User: The target is the sulfur carrier protein ThiS from Vibrio: MNIMVNEEVVLLDGVTSVSGLLTQLEIEINNIAITVNHTIVPHSCWDEFEINSGDQISLFQAIAGG

The starting antibody Fv is: VH: QVQLQESGPGLVKPSETLSLTCTVSGGSSSGVVYLDGWIRQPPGKGLEWIGSILAGEITFYNPSLKSRVTISVDTSKNQFSLKMNSMTAADTAVYYCARGDLKPAKSLRLVEGPGFEYWGQGTLVTVSS VL: QSALTQPPSVSGAPGQRVAISCTGSSANIGSGYGVHWYQQLPRTAPKLLIYGNSNRPSGVPDRFSGSQSGTSASLVITGLQPEDEADYFCQSDDTSEDMAVFGTGTKVTVL

Folding the sequences together gives this model.
């Protein structure tokens, strides 16, 4: 499926969740916030939150003081 | 325009818990991720960062205060709060809430943050018997 | 590191240039998150003056400029004005402690 991650098109294979996305992209999950289609997805929901073709995903690196 | 206002008691007895709330008003856009922080300033002294909360979820605390500080968010009220246990005279200060708008990382590498763009006016908290 | 090092005070006559240093380490100023600067007028809240080393928010005059090199940062005020008399604080993230660190503050006096 095709999705957008931080304004880049990403091709995914068999991904069904935010956790699956982060694993497939080999993203270090420490101190990252994520939105899907402009909605914040809490860490506790990452395993269950479904990713669909055409979704727009934004990753925010945690910054203690901005 | 975004406005922040601190509320809470101006006087706290030694050993008691300080509880402050920051109320945020003014429009925000869909997809904006906030860094909400608490900073204090003892009279005539410099700024000390207490802690921050990213996206209402990820907390960061000043290691020197971590054992007695909790920051929380109530998104339904557009508020974030500070609790600080075991107050002493050394904790007498003006307490500020502040907010910065984060931008998404252009790649999975570091991006420059916006700092704390919005500040409350501050509230003096005096610790005295 | 609990605070970034700034000179306690600097002064200049109107129209002159002053520079404020902010010194830290590779874990904070050198980390790449950017250095922010705040102006604090007497009895007021801090105001963001520079973010991400050198960016000015809307409404900040171009006589304020910032830079960063290595483990140090600098705020420069050119064409010094009487209203620039204030306290100035730098701020950086510290990646070794996962914290924000403010500088010790610099009082600017206009002679």
């Amino acid at each position: 499926m095709n999705i957008m991650v931080n304004e880049e098109v990403v091709l995914l294979d068999g991904v069904t969740s935010v956790s699956g996305l982060l694993t497939q992209l080999e993203i270090e999950i420490n101190n990252i916030a994520i939105t899907v289609n402009h909605t914040i997805v809490p860490h506790s929901c990452w395993d269950e939150f479904e990713i669909n073709s055409g979704d727009q995903i934004s990753l925010f690196q945690a910054i203690a003081g901005g | 325009q975004v406005q922040l206002q601190e509320s809470g008691p101006g006087l706290v007895k030694p050993s008691e818990t300080l509880s402050l709330t920051c109320t945020v008003s003014g429009g925000s856009s869909s997809g904006v991720v906030y860094l909400d922080g608490w900073i204090r300033q003892p009279p005539g002294k410099g700024l000390e960062w207490i802690g921050s909360i990213l996206a209402g979820e990820i907390t960061f605390y000043n290691p020197s205060l971590k054992s007695r500080v909790t920051i929380s968010v109530d998104t339904s009220k557009n508020q974030f709060s500070l609790k600080m246990n075991s107050m002493t005279a050394a904790d007498t200060a003006v307490y500020y809430c502040a907010r910065g708008d984060l931008k998404p990382a252009k790649s999975l590498r570091l991006v420059e943050g916006p700092g704390f763009e919005y500040w409350g006016q501050g509230t003096l908290v005096t610790v005295s018997s | 590191q609990s605070a970034l090092t700034q000179p306690p005070s600097v002064s200049g006559a109107p129209g002159q240039r002053v520079a404020i240093s902010c010194t830290g380490s590779s874990a904070n100023i050198g980390s790449g998150y950017g250095v922010h600067w705040y102006q604090q007028l007497p009895r007021t809240a801090p105001k963001l003056l520079i973010y991400g080393n050198s960016n000015r928010p809307s409404g900040v005059p171009d006589r304020f400029s910032g830079s960063q090199s290595g483990t140090s940062a600098s705020l420069v005020i050119t064409g010094l004005q009487p209203e620039d008399e204030a306290d100035y604080f730098c701020q950086s993230d510290d990646t070794s402690e996962d914290m924000a660190v403010f500088g010790t503050g610099t009082k600017v006096t206009v002679l």

Where do they meet?

Advisor: With each chain numbered sequentially, VH loops cover target Ala33, Phe60 and their neighbors, while both chains surround the target's C-terminal tail, Ile63 to Gly66. Every effect described here rests on how a model rates its predicted interface, so structures and outcomes alike are computed, not measured.

User: What does VH Leu54Phe/VL Ala100Ser do?

Advisor: It comes out ahead in the prediction and becomes the parent. In CDR-H2, leucine meets target Ala33 and Ala62; phenylalanine adds Phe60, Gln61 and Ile63. VL position 100 only grazes the tail either way. The broader ring plausibly suits this mostly nonpolar patch, though neither substitution is tested alone.

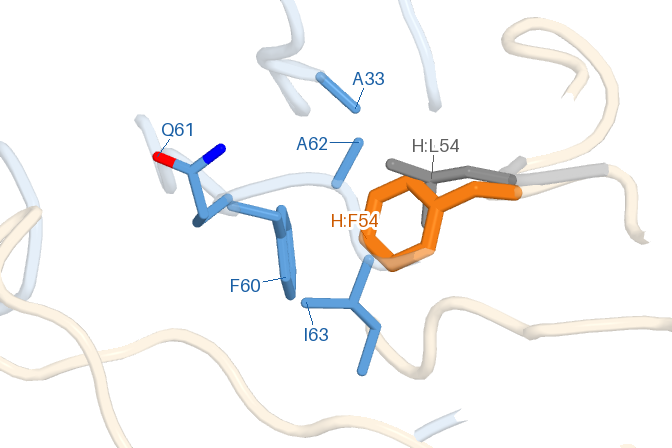
VH Leu54Phe beside target Ala33 and Phe60 to Ile63, with the old side chain gray, the new orange and the target blue. Dashes in these pictures mark polar contacts in a single prediction; only those that persist from model to model count as bonds in the text.

User: And VH Ser30Pro?

Advisor: It is predicted to be harmless. Proline rests against target His38, which serine only brushes, but this brings no advantage, so the parent stays.

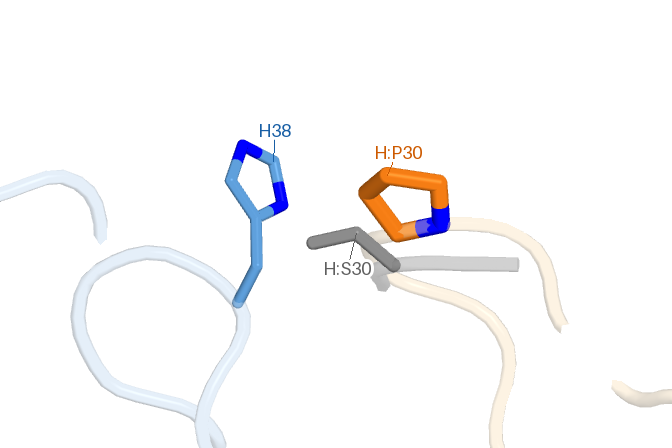
VH Ser30Pro near target His38.

User: What about VL Tyr33Lys?

Advisor: The change is predicted to be tolerated, but is not kept. The CDR-L1 tyrosine lies against target Ile63, whereas lysine finds no stable partner. A backbone hydrogen bond between VH Gly115 and target Gly66 may compensate.

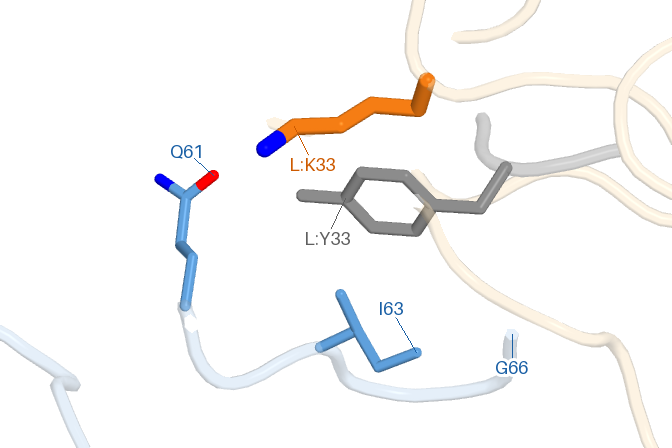
VL Tyr33Lys with target Gln61, Ile63 and Gly66.

User: How does VH Lys106Gln fare?

Advisor: It comes out level with the parent, which stays. The CDR-H3 lysine skims target Asn6 and Glu7, and glutamine only Asn6, so the charge seems to contribute little in this parent.

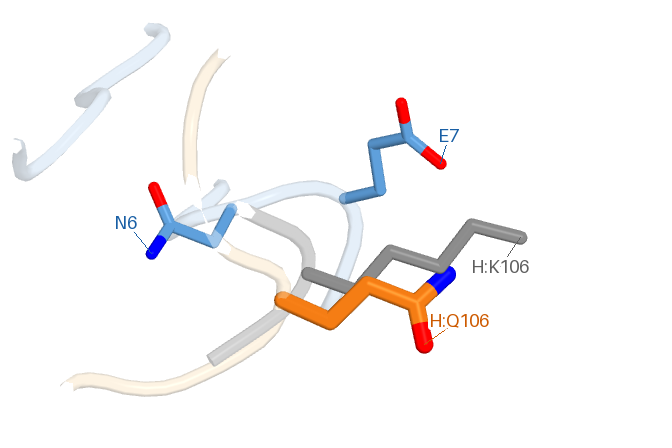
VH Lys106Gln near target Asn6 and Glu7.

User: What happens with VH Leu35Phe/VH Phe54Leu/VL Asp98Asn?

Advisor: This variant comes out behind in the prediction and is dropped. Position 54 retains only target Ala33, and position 35 loses target Ile63, although VL Asn98 picks it up. Reduced nonpolar coverage is a plausible cause, but no single substitution can be blamed.

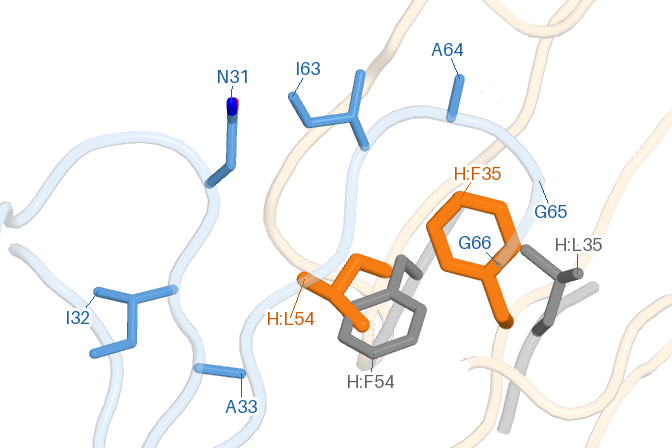
VH Phe54Leu and Leu35Phe with target Asn31 to Ala33 and Ile63 to Gly66.

User: And VH Phe54Ile/Phe60Val/Pro104Leu?

Advisor: The combination is predicted to be damaging, so the parent stands. VH Ile54 keeps only target Ala62 and Ile63, and VH Val60 only Ala64. Leu104 meets target Ser58 and Phe60, as proline does. Two branched side chains probably cover less surface than the rings they replace.

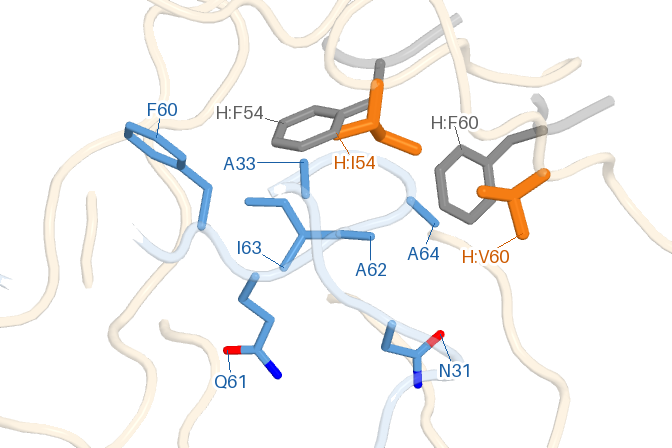
VH Phe54Ile and Phe60Val with target Asn31, Ala33 and Phe60 to Ala64.

User: What of VH Leu102Val?

Advisor: It is predicted to be helpful and is carried forward. Both CDR-H3 side chains make only glancing contact with target Phe60 and Ile63, and leucine also with Gln61. The contacts do not explain the gain.

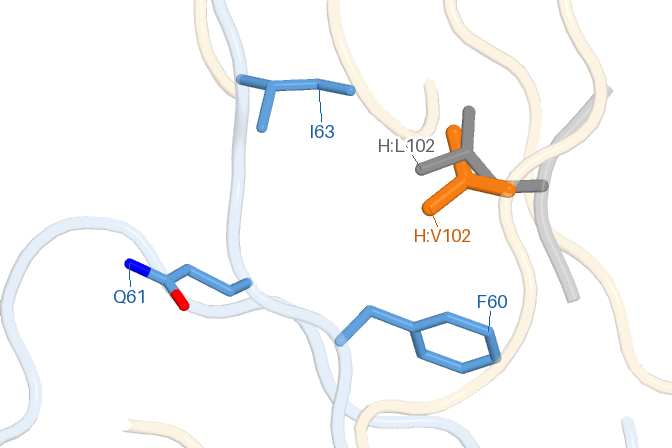
VH Leu102Val near target Phe60, Gln61 and Ile63.

User: How about VH Gly31Lys/Val33Ile/Lys103Gln?

Advisor: Together they are predicted to be harmful and are discarded. Ile33 adds target Thr35 to valine's Ile40 and Phe60, Lys31 loses glycine's faint contacts, and position 103 stays marginal. VH Val111 also leaves target Gln61, but the cause remains unclear.

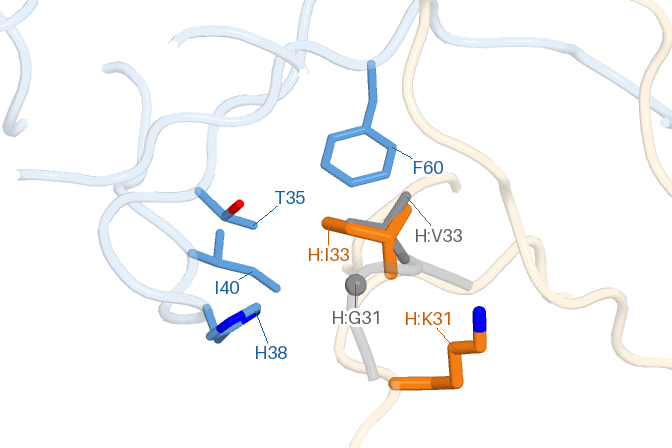
VH Val33Ile and Gly31Lys with target Thr35, His38, Ile40 and Phe60.

User: What does VH Leu35Phe/VH Gly115Val/VL Asp93Glu give?

Advisor: It falls behind in the prediction, leaving the parent in place. VL Asp93, in CDR-L3, hydrogen-bonds to the backbone of target Ala64, Gly65 and Gly66; the longer glutamate merely leans on Ile63. Phe35 shifts to target Ala62 and Gly66, and Val115 has no lasting contact. The tail seems displaced, as VH Trp49 and Ser52 switch from its Ala64 to Gly65.

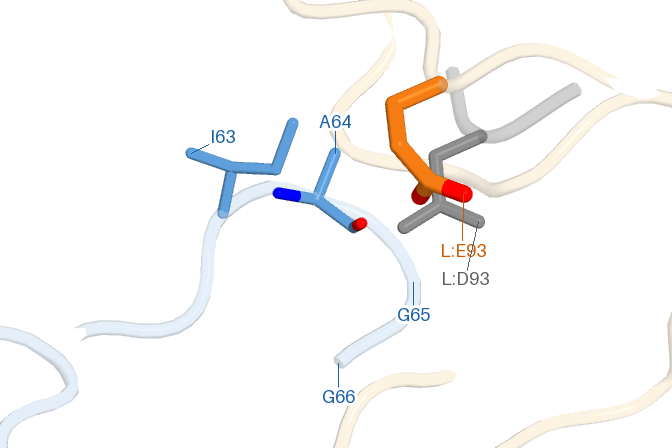
VL Asp93Glu with target Ile63 to Gly66.

User: And VH Leu108Val/VH Gly113Phe/VL Asp93Ser?

Advisor: The set is predicted to be tolerated, without replacing the parent. Val108 loses target Ile27 and Leu59, and Ser93 bonds only to target Gly66. Phe113 trades a backbone hydrogen bond for packing against target Ile63, Gly65 and Gly66, which may offset those losses.

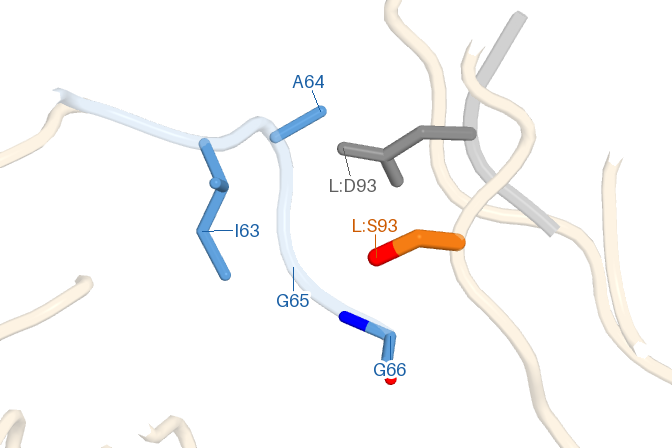
VL Asp93Ser with target Ile63 to Gly66.

User: What about VH Leu108Tyr?

Advisor: It is predicted to be advantageous and joins the parent. Tyrosine meets the same target residues as leucine, Ile27 and Leu59, while VH Val102 settles against target Phe60 and VH Lys106 against target Glu7. The ring may fill this nonpolar spot better and steady CDR-H3.

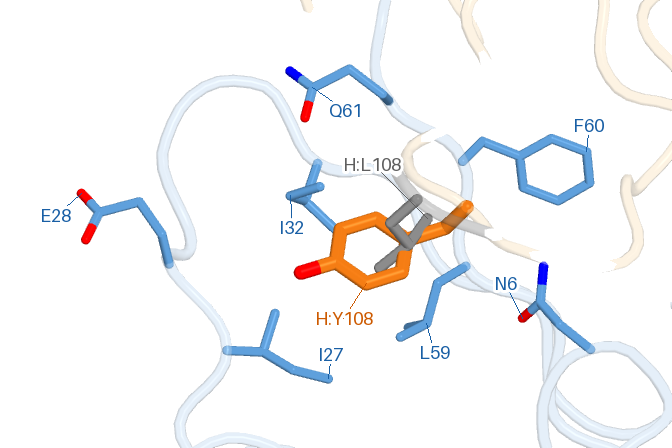
VH Leu108Tyr with target Ile27, Ile32 and Leu59 to Gln61, the old binder laid onto the new pose.

User: How does VH Lys103Met/Phe116Asn do?

Advisor: The pair is predicted to be harmless, and the parent is unchanged. Position 103 still just brushes target Phe60. Asn116 exchanges packing on target Gly65 for packing and a backbone hydrogen bond at Gly66, while VL Gln91 loses its bond to Gly65. These changes may cancel.

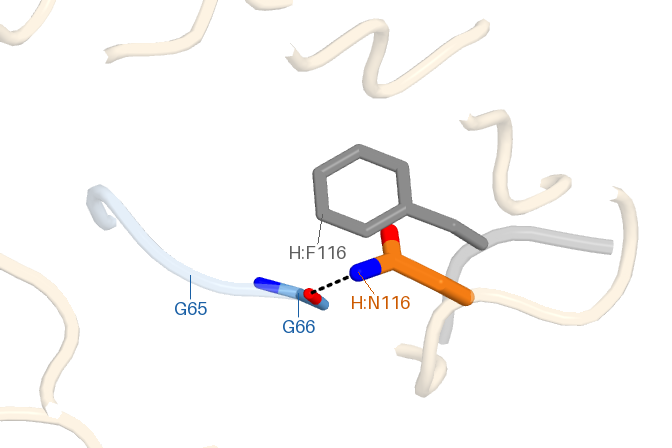
VH Phe116Asn beside target Gly65 and Gly66.

User: And VH Phe54Trp/VH Phe60Glu/VL His36Tyr?

Advisor: This variant comes out far behind in the prediction and is rejected. In the parent, both phenylalanines cover target Ala62 and Ile63, and VL His36 hydrogen-bonds to target Gly66. The variant has no reliable modelled arrangement, so crowding or a charge against nonpolar surface are only guesses.

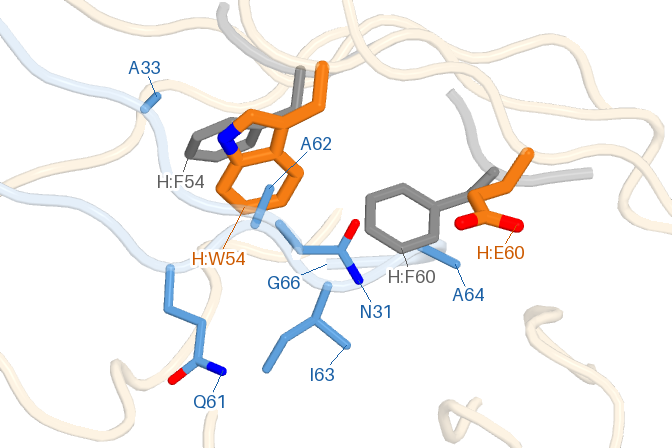
VH Phe54Trp and Phe60Glu with target Asn31, Ala33, Gln61 to Ala64 and Gly66.

User: What happens with VH Gly31Ser/Val33Trp/Leu35Ile?

Advisor: These CDR-H1 substitutions come out ahead in the prediction and form the new parent. Valine meets target Ile40 and Phe60, whereas tryptophan spans two strands, Ala33 to Thr35 and Ser58 to Phe60. Ile35 adds target Gly66, and Ser31 has no consistent contact. The broad indole is a likely contributor, though its effect is not isolated.

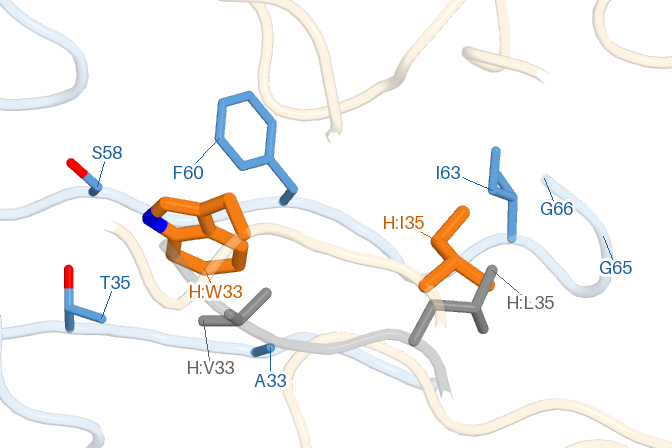
VH Val33Trp and Leu35Ile with target Ala33, Thr35, Ser58, Phe60, Ile63, Gly65 and Gly66.

User: What does VH Ser52Arg do?

Advisor: It is predicted to be severely damaging and is dropped. Arginine keeps serine's hydrogen bond to the backbone of target Ala64 and adds one to Ile63. However, VH Ile35 and Phe54 lose target Ile63, and VH Trp33 loses target Leu59. Its bulk probably disturbs the surrounding packing.

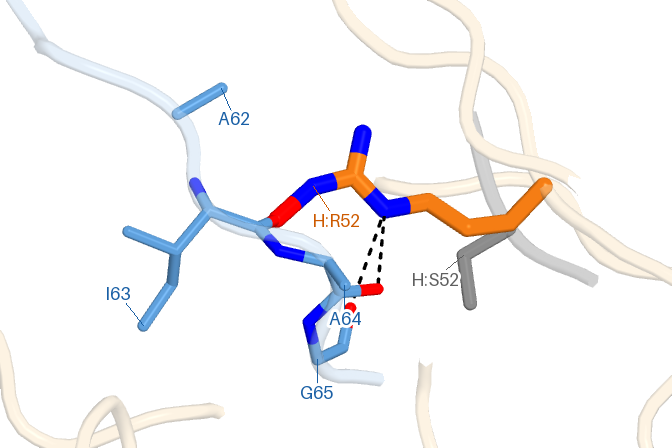
VH Ser52Arg beside target Ala62 to Gly65.

User: And VH Tyr108Leu?

Advisor: The reversal is predicted to be very harmful, so tyrosine stays. Leucine keeps target Ile32, Leu59 and the backbone bond with Gln61, but swaps Ile27 for Ile29 and Phe60. VH Trp33 loses target Leu59, and VH Phe54 loses target Phe60, suggesting that the tyrosine supports packing beyond its own.

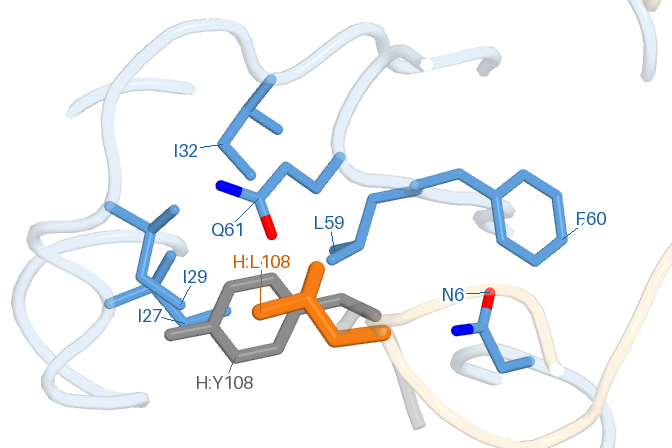
VH Tyr108Leu with target Ile27, Ile29, Ile32 and Leu59 to Gln61.

User: How about VH Ser52Tyr/Tyr108His/Pro114Thr?

Advisor: It lands far behind in the prediction and is set aside. The original residues hold target Ala64, the patch around Leu59, and Gly66, respectively. No dependable placement emerges for the variant. Crowding at position 52 would fit the arginine result, but any of the three could be responsible.

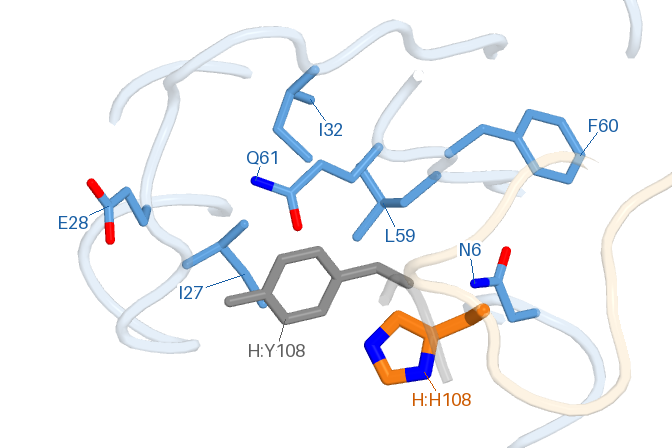
VH Tyr108His with target Ile27, Ile32 and Leu59 to Gln61.

User: And VH Ala105Pro/Gly115Asn?

Advisor: The pair is predicted to be highly damaging and is not kept. Pro105 firms up alanine's faint contacts, with a backbone hydrogen bond to target Asn6 and packing on Phe60, while Asn115 loses glycine's light touch on target Gly66. VH Ile35 and Phe54 both release target Ile63, perhaps because CDR-H3 changes shape.

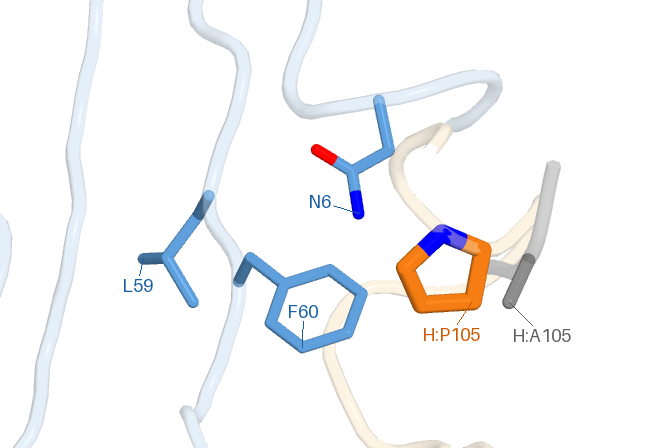
VH Ala105Pro near target Asn6, Leu59 and Phe60.

User: Which design is best overall, and what does this target want?

Advisor: The last parent, with VH Gly31Ser/Val33Trp/Leu35Ile/Leu54Phe/Leu102Val/Leu108Tyr and VL Ala100Ser, comes out far ahead of the start, with a confidently predicted interface: VH: QVQLQESGPGLVKPSETLSLTCTVSGGSSSSVWYIDGWIRQPPGKGLEWIGSIFAGEITFYNPSLKSRVTISVDTSKNQFSLKMNSMTAADTAVYYCARGDVKPAKSYRLVEGPGFEYWGQGTLVTVSS VL: QSALTQPPSVSGAPGQRVAISCTGSSANIGSGYGVHWYQQLPRTAPKLLIYGNSNRPSGVPDRFSGSQSGTSASLVITGLQPEDEADYFCQSDDTSEDMSVFGTGTKVTVL

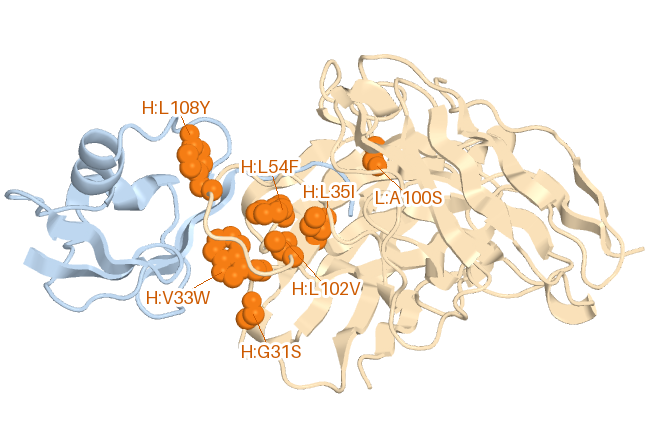
The final complex, with the target pale blue, the binder pale orange and side chains differing from the start as orange spheres.

The predictions favor aromatic side chains on the target's nonpolar surface: VH Trp33 across the strands, VH Phe54 and Phe60 around target Ala62 and Ile63, and VH Tyr108 against target Ile27, Ile32 and Leu59. Of these, only Tyr108 is tested alone. Valine is preferred to leucine at VH 102.

Along the tail, they favor aliphatic packing from VH Ile35 and compact polar groups that bond to the target's backbone: VH Ser52, VL His36 and VL Asp93. VH Lys106 and Arg109 form modelled salt bridges with target Glu8 and Glu28, though their value in this design is untested.

They argue against bulk at VH 52, leucine at VH 108 and, less certainly because other substitutions accompany them, phenylalanine at VH 35, glutamate at VL 93 and replacing VH Gly115. An added hydrogen bond offers no predicted benefit in the variants that also lose VH packing on target Ile63.